Mutating a minibinder against S-ribosylhomocysteine lyase

The target is S-ribosylhomocysteine lyase from Borreliella afzelii: MKKITSFTIDHTKLNPGIYVSRKDTFENVIFTTIDIRIKAPNIEPIIENAAIHTIEHIGATLLRNNEVWAEKIVYFGPMGCRTGFYLIIFGNYESKDLIDLISWLFSEIVNFSEPIPGASHKECGNYKEHNLDMAKYESSKYLQILNNIKEENLKYP

The starting design is a 71-residue minibinder: SLARFLRGLEKFFDFMNRKGMFEDDVEEYVEIILEEVAEFFKENPAEDVSEAELEEIAEKVLARHRERKAQ

Predicted structure:
């Protein structure tokens, strides 16, 4: 069983992409943790906090409503380093199995035109800063990588 | 059962999100979450779990995470 590989990765060589960070087996079930790496760490500017928050809210809503994957989604949340997101999925997957889901997700964010879910003071007792324009910008840049995905975007260096 | 565990996990993650209790990258302690949730719901139906019980699980999870980080 593979362990947390993110502790052994040379982040100066990590490309944007989709990676399997870890798999956890518990009583015959497997959970796959996906590294959705939007920005090359230490090379590209990190994602602004307001954009992170917007991607988080829109992305969580989209994933919950995806007819194929919603029941398998355990967690979607930002990395502390603000270069991407973690996605935890019930099931045993490889990076290439998630290309269509992740591409769909960020395409929907790029084209999002509705009120940001959970952003109103009624839906959140303590509303937070959002930036839809920057969320779309970061998402569109990431989609360019996903549209030309190669092995170096799917396997940790 | 598997269904009870997955339902319990759903309730736990929803609770953590609603309360803003996640610390650091969840990737660092997902194993701890799975263990503590499985242990609690081994004997308890997911449909009957209270917020006080979910908070207790969350405190155990976060305490274990912090202890491991300190090592």
């Amino acid at each position: 069983m593979k362990k947390i590989t993110s502790f052994t990765i040379d982040h100066t060589k990590l490309n944007p992409g989709i990676y399997v960070s870890r798999k956890d087996t518990f009583e015959n079930v497997i959970f796959t943790t996906i590294d959705i790496r939007i920005k090359a760490p230490n090379i590209e500017p990190i994602i602004e906090n307001a954009a992170i928050h917007t991607i988080e809210h829109i992305g969580a809503t989209l994933l919950r409503n995806n007819e194929v994957w919603a029941e398998k989604i355990v967690y979607f949340g930002p990395m502390g380093c603000r270069t991407g997101f973690y996605l935890i999925i019930f099931g045993n997957y490889e990076s290439k199995d998630l290309i269509d889901l992740i591409s769909w997700l960020f395409s929907e964010i790029v084209n999002f035109s509705e009120p940001i879910p959970g952003a109103s003071h009624k839906e959140c007792g303590n509303y937070k800063e959002h930036n839809l324009d920057m969320a779309k910008y970061e998402s569109s840049k990431y989609l360019q990588i996903l549209n030309n995905i190669k092995e170096e975007n799917l396997k940790y260096p | 059962s598997l269904a009870r565990f997955l339902r319990g996990l759903e309730k736990f993650f929803d609770f953590m999100n609603r309360k803003g209790m996640f610390e650091d990258d969840v990737e660092e302690y997902v194993e701890i979450i799975l263990e503590e949730v499985a242990e609690f719901f081994k004997e308890n139906p997911a449909e009957d779990v209270s917020e006080a019980e979910l908070e207790e699980i969350a405190e155990k999870v976060l305490a274990r995470h912090r202890e491991r980080k300190a090592q």

The site centres on target strands that display hydrophobic side chains, including F26, F31, V74, Y75, Y86, I88 and F90. The binder lays its first two helices across them. Binder D25, in the connecting loop, reaches the target loop at M79 and G80, while binder E27 hydrogen-bonds to target S6 and S21. All structures and outcomes here come from computer predictions and scoring of the interface, not from measurement.

1. Problem: What happens when two binder glutamates lose their charge? Solution: With E10Q and E35Q, the variant is expected to be a stronger binder, and it becomes the current lead. In helix 1, E10 has no steady partner, whereas Q10 hydrogen-bonds to the backbone of target A70 and I73. In helix 2, Q35 only grazes target F26, which E35 rests against. Binder D14 also gains a salt bridge to target R64. An amide can donate hydrogen bonds to backbone carbonyls and a carboxylate cannot, which may explain the gain, though neither mutation is tested alone.

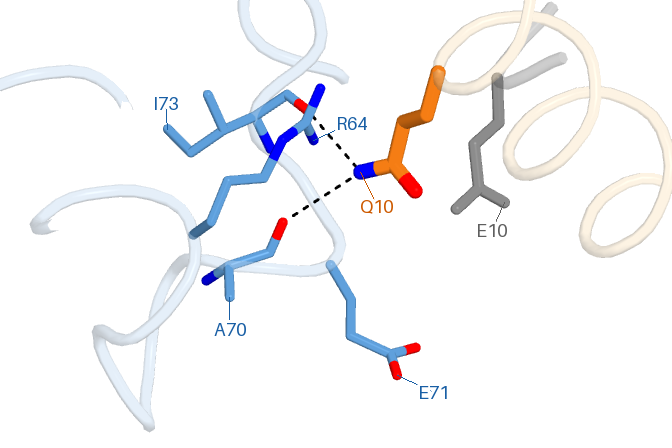
E10Q near target R64, A70, E71 and I73, with the old side chain in gray, the new one in orange and target residues in blue. Each close-up shows one of several predicted models, with close polar atoms joined by dashes; some don't hold up in repeat predictions, and the text doesn't count them.

2. Problem: How does a ring fare at position 28 of helix 2? Solution: E28H scores slightly above the current lead and is carried forward. The glutamate touches target I4, and the histidine touches both I4 and F7. A ring plausibly suits these nonpolar neighbours better than an acid does. Elsewhere, binder N17 gains a hydrogen bond to target E56, while the D14 salt bridge disappears.

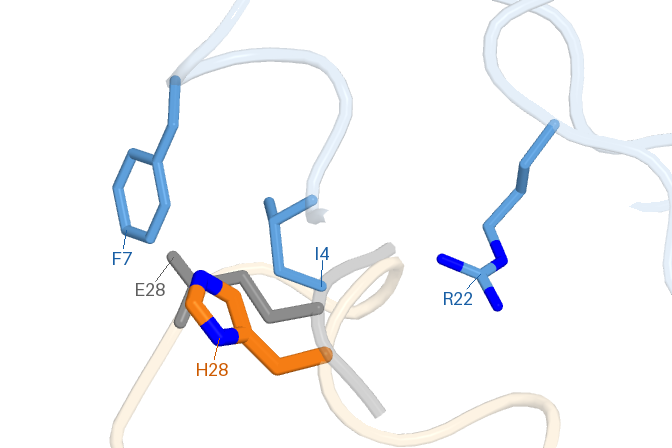
E28H beside target I4, F7 and R22.

3. Problem: What does a hydrophobic residue do in the binder's connecting loop? Solution: D25I makes the modelled interaction much weaker, so the current lead stays. The aspartate hydrogen-bonds to the backbone of target G80 and lies against Y86. Isoleucine holds no lasting contact with the target. Its side chain cannot form hydrogen bonds, which probably makes it a poor partner for this stretch of backbone.

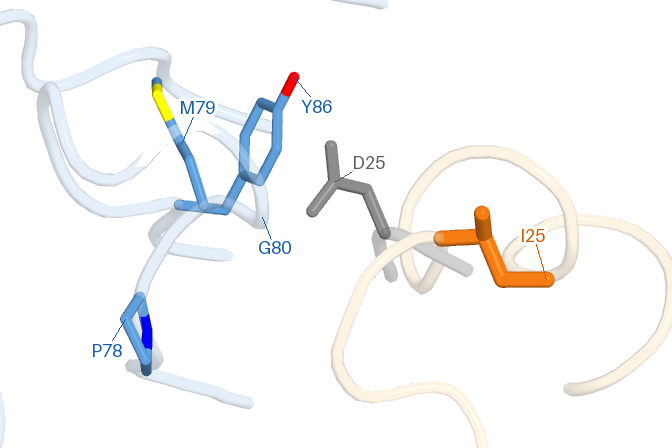
D25I with target P78, M79, G80 and Y86.

4. Problem: What comes of adding an acid and removing a ring early in helix 1? Solution: A3E with F5L scores about level with the current lead, and neither is kept. Position 3 has no steady target contact with either residue. Binder F5 touches target F26 and F31, while L5 reaches only F31. A smaller hydrophobic side chain seems adequate here, at least in this pairing.

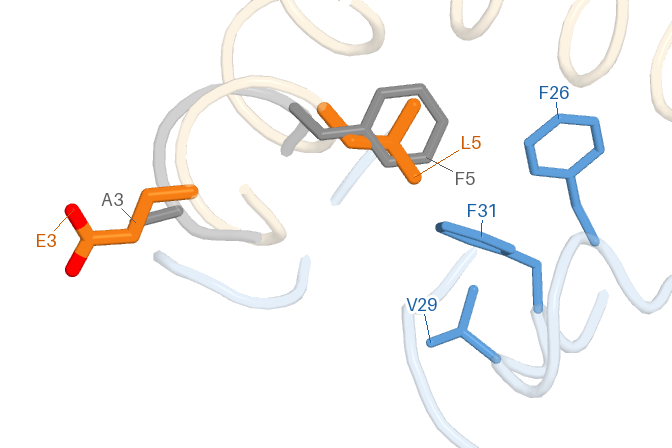
F5L and A3E, shown with target F26, V29 and F31.

5. Problem: Does side-chain length matter at binder position 6? Solution: L6V leaves the modelled interaction essentially unchanged and is not adopted. Like leucine, valine sits against target F31 and F90. This helix 1 position appears close enough to the two rings for either side chain to serve.

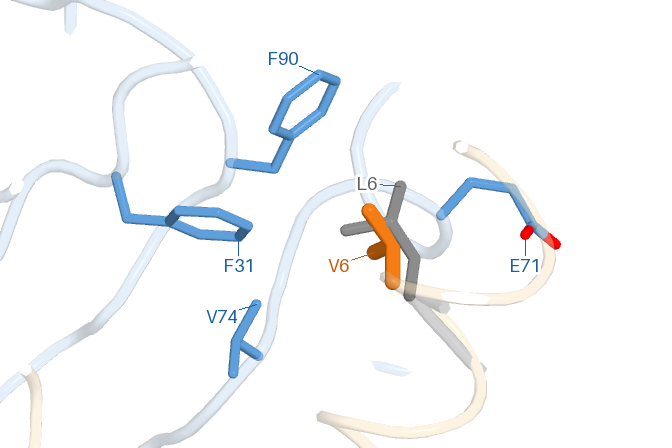
L6V among target F31, E71, V74 and F90.

6. Problem: How does the site respond to a large aromatic at the start of helix 2? Solution: V26W is far inferior by the score and is dropped. Valine nestles against target Y75, Y86 and I88. Tryptophan keeps those partners, reaches G77 and hydrogen-bonds to the backbone of P78. However, its binder neighbour D25 loses both the bond to target G80 and the contact with Y86. The bulky ring probably displaces the binder loop, at a cost its own new contacts do not repay.

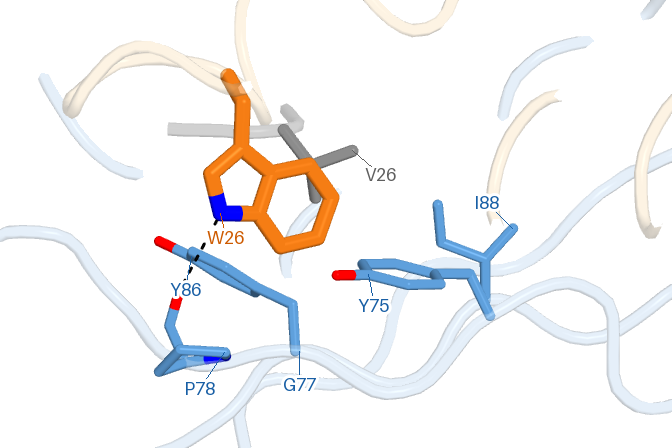
V26W with target Y75, G77, P78, Y86 and I88.

7. Problem: What if both binder histidines are replaced? Solution: H28D and H65Y together make no clear difference to the score, and the current lead stands. D28 keeps the contact with target I4 but gives up F7, and binder E27 loses its hydrogen bond to target S6. Position 65, in helix 3, makes no steady contact either way. New contacts, including a hydrogen bond from binder N17 to target Y75, may offset the losses. Any advantage of the ring at 28 seems small.

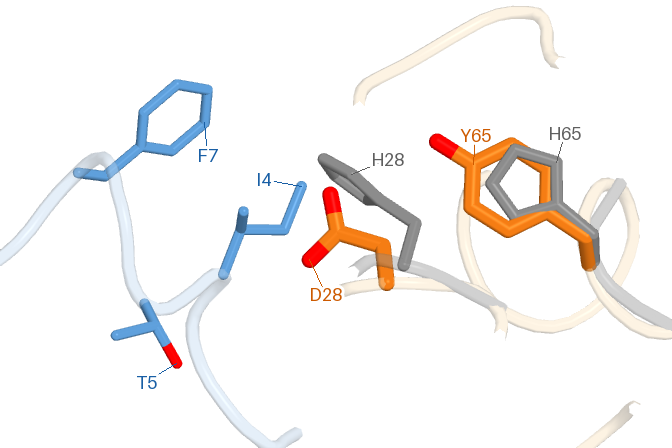
H28D and H65Y, shown with target I4, T5 and F7.

8. Problem: How does a leucine in helix 1 combine with a histidine in the loop? Solution: The variant carrying F13L and D25H is expected to be a weaker binder and is set aside. Binder F13 spans target V74, Y75 and I88, while L13 touches only Y75. H25 retains the aspartate's links to target G80 and Y86, and adds hydrogen bonds to Y86 and the backbone of C81. The cost could come from reduced hydrophobic cover at 13, from losing the small charged group at 25, or from both.

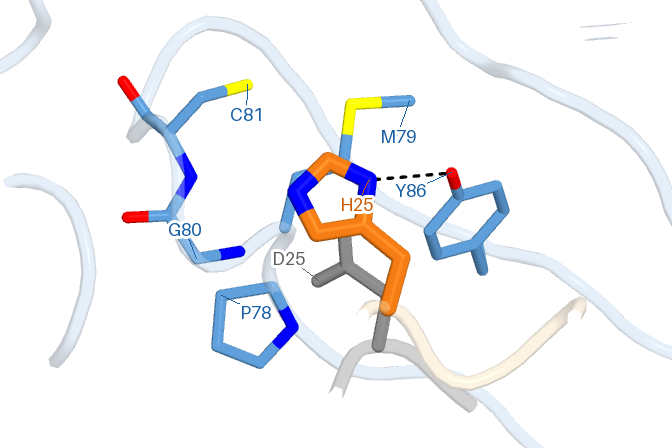
D25H beside target P78, M79, G80, C81 and Y86.

9. Problem: What follows when one polar position turns nonpolar and another does the reverse? Solution: N17V with L34Q scores far below the current lead, which is retained. In helix 1, V17 trades the asparagine's hydrogen bond to target E56 for contact with Y75. In helix 2, L34 presses against target F26 and F31, but Q34 only skims them and D24. Binder L6 also loses touch with F31. A polar amide is likely a poor match for this aromatic patch, although the lost hydrogen bond may contribute too.

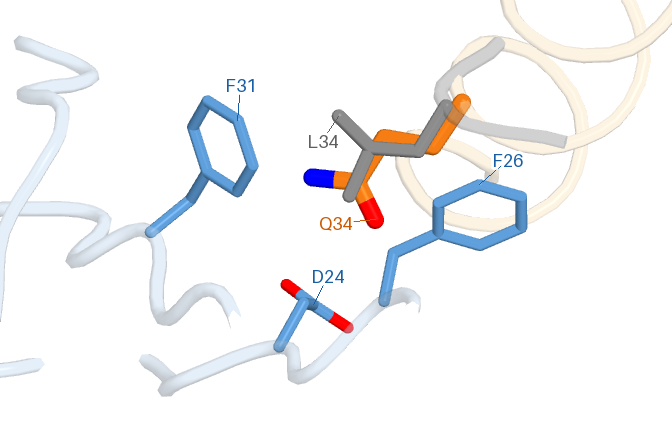
L34Q facing target D24, F26 and F31.

10. Problem: What is the effect of trimming a side chain in helix 2 and enlarging one in a binder loop? Solution: With A38G and V49L the modelled interaction gets stronger, and this variant becomes the current lead. A38 rests on target F26, which G38 hardly reaches, and position 49 has no steady target contact before or after. Binder L34 and Q35 also leave F26, while L9 and Q10 gain contact with target V74, and binder V30 with target I88. The helices may be settling differently, but the contacts neither clearly explain the gain nor assign it to one mutation.

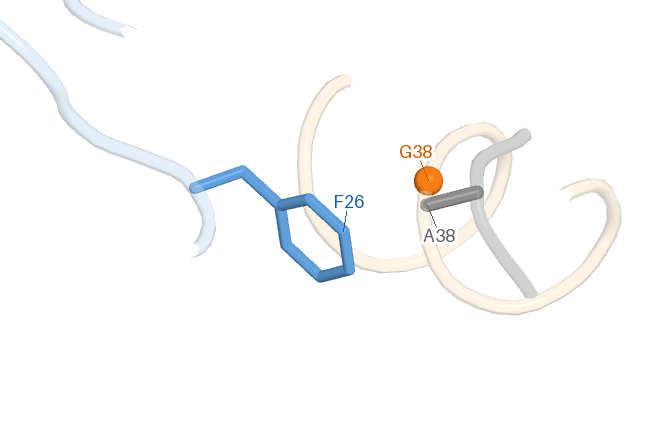
A38G next to target F26.

11. Problem: Does the kind of positive charge matter at position 42 of helix 2? Solution: K42R is on a par with the current lead by the score, so lysine stays. Both side chains form a salt bridge with target E27, though arginine lacks the lysine's close packing against target F26 and E27. Preserving the charge pair may be enough.

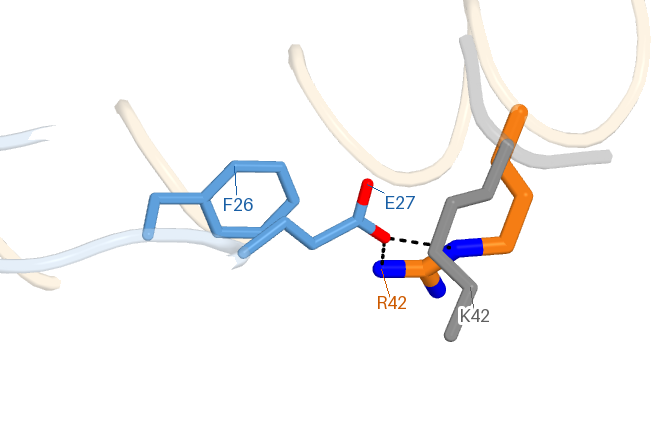
K42R with target F26 and E27.

12. Problem: How does a neutral amide compare with the acid at binder position 25? Solution: D25N is inferior by the score and is not kept. Asparagine still bonds to the backbone of target G80 and touches Y86, but it no longer contacts M79. Nearby, binder E27 loses its hydrogen bond to target S6, and both it and H28 come away from target I4. Since the two side chains are so alike in shape, the charge probably matters, perhaps by making a better hydrogen-bond acceptor for the target backbone.

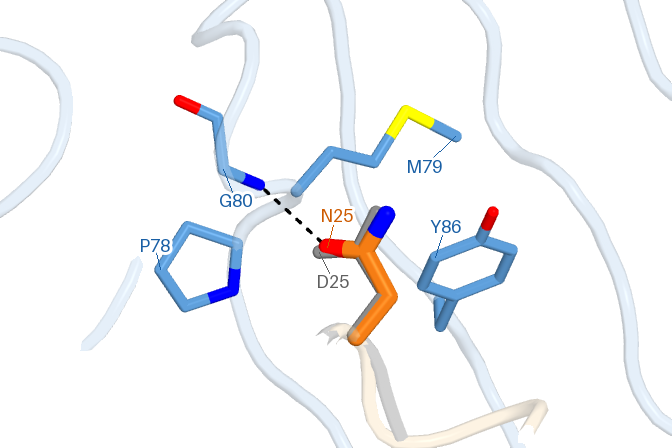
D25N near target P78, M79, G80 and Y86.

13. Problem: What happens with a small hydrophobic residue at binder position 10? Solution: Q10V is predicted to bind about as well as the current lead, which keeps its glutamine. Valine forfeits the hydrogen bonds to the backbone of target A70 and I73, but stays against V74 and also touches R64. Packing apparently compensates, so those bonds are not the only way to fill this position.

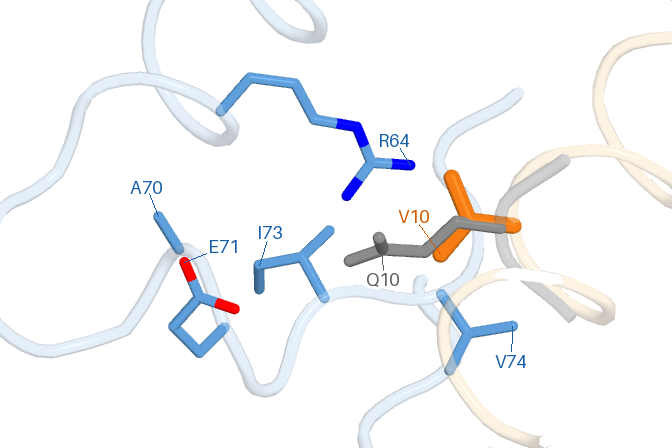
Q10V among target R64, A70, E71, I73 and V74.

14. Problem: What does shrinking a hydrophobic residue in each of the first two helices do? Solution: F12L and I33V barely move the score and are not carried forward. Neither position has a steady target contact in either form. Contacts shift elsewhere, with binder N17 gaining a hydrogen bond to target Y75 and binder Q10 losing one to target A70, and these changes seem to balance.

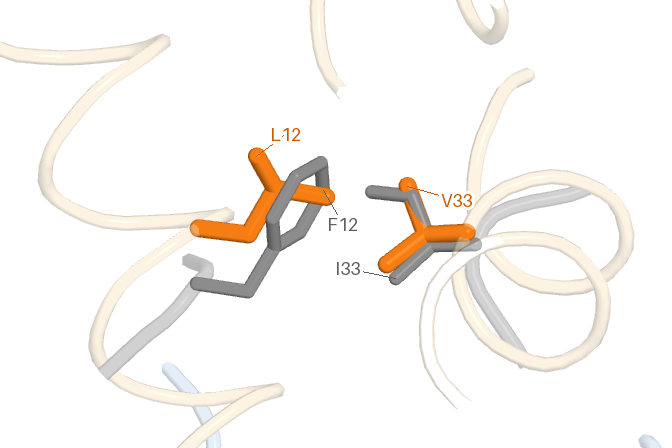
F12L and I33V, with no target residue near enough to be drawn.

The best design overall is variant 10, which carries E10Q, E28H, E35Q, A38G and V49L. It scores far above the starting design, and its interface is predicted with confidence.

Its sequence is: SLARFLRGLQKFFDFMNRKGMFEDDVEHYVEIILQEVGEFFKENPAEDLSEAELEEIAEKVLARHRERKAQ

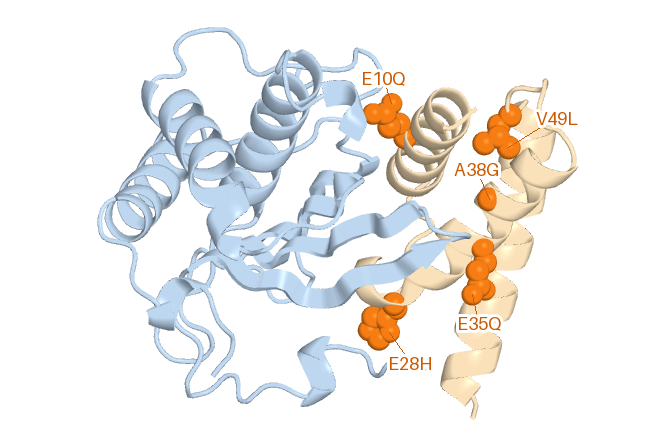
The whole final complex, with the target in pale blue, the binder in pale orange and side chains that differ from the start as orange spheres.

Against this target, the predictions favor a hydrophobic face spread over two helices. Binder F5, L6, L9 and L34 cover the aromatic patch around target F31, while binder F13, V26 and V30 cover the region of target V74, Y75 and I88. Smaller hydrophobic residues appear acceptable at 5 and 6, and position 26 does much better with compact valine than with tryptophan. Phenylalanine at 13 and leucine at 34 are the safer choices, although the evidence for each comes from paired mutations. Likewise, G38 and L49 are supported only as a pair.

Among the polar contacts, the clearest predicted preference is for aspartate at binder position 25, bonded to the backbone of target G80. Binder N17 bonds to target E56, and binder E27 to target S6, S21 and Y86, though neither position is tested alone. Position 10 accepts glutamine or valine, position 42 accepts lysine or arginine opposite target E27, and histidine has a slight edge over glutamate at 28. The predictions argue against replacing the acid at 25, against crowding it from position 26 and, less certainly, against putting a polar side chain at 34.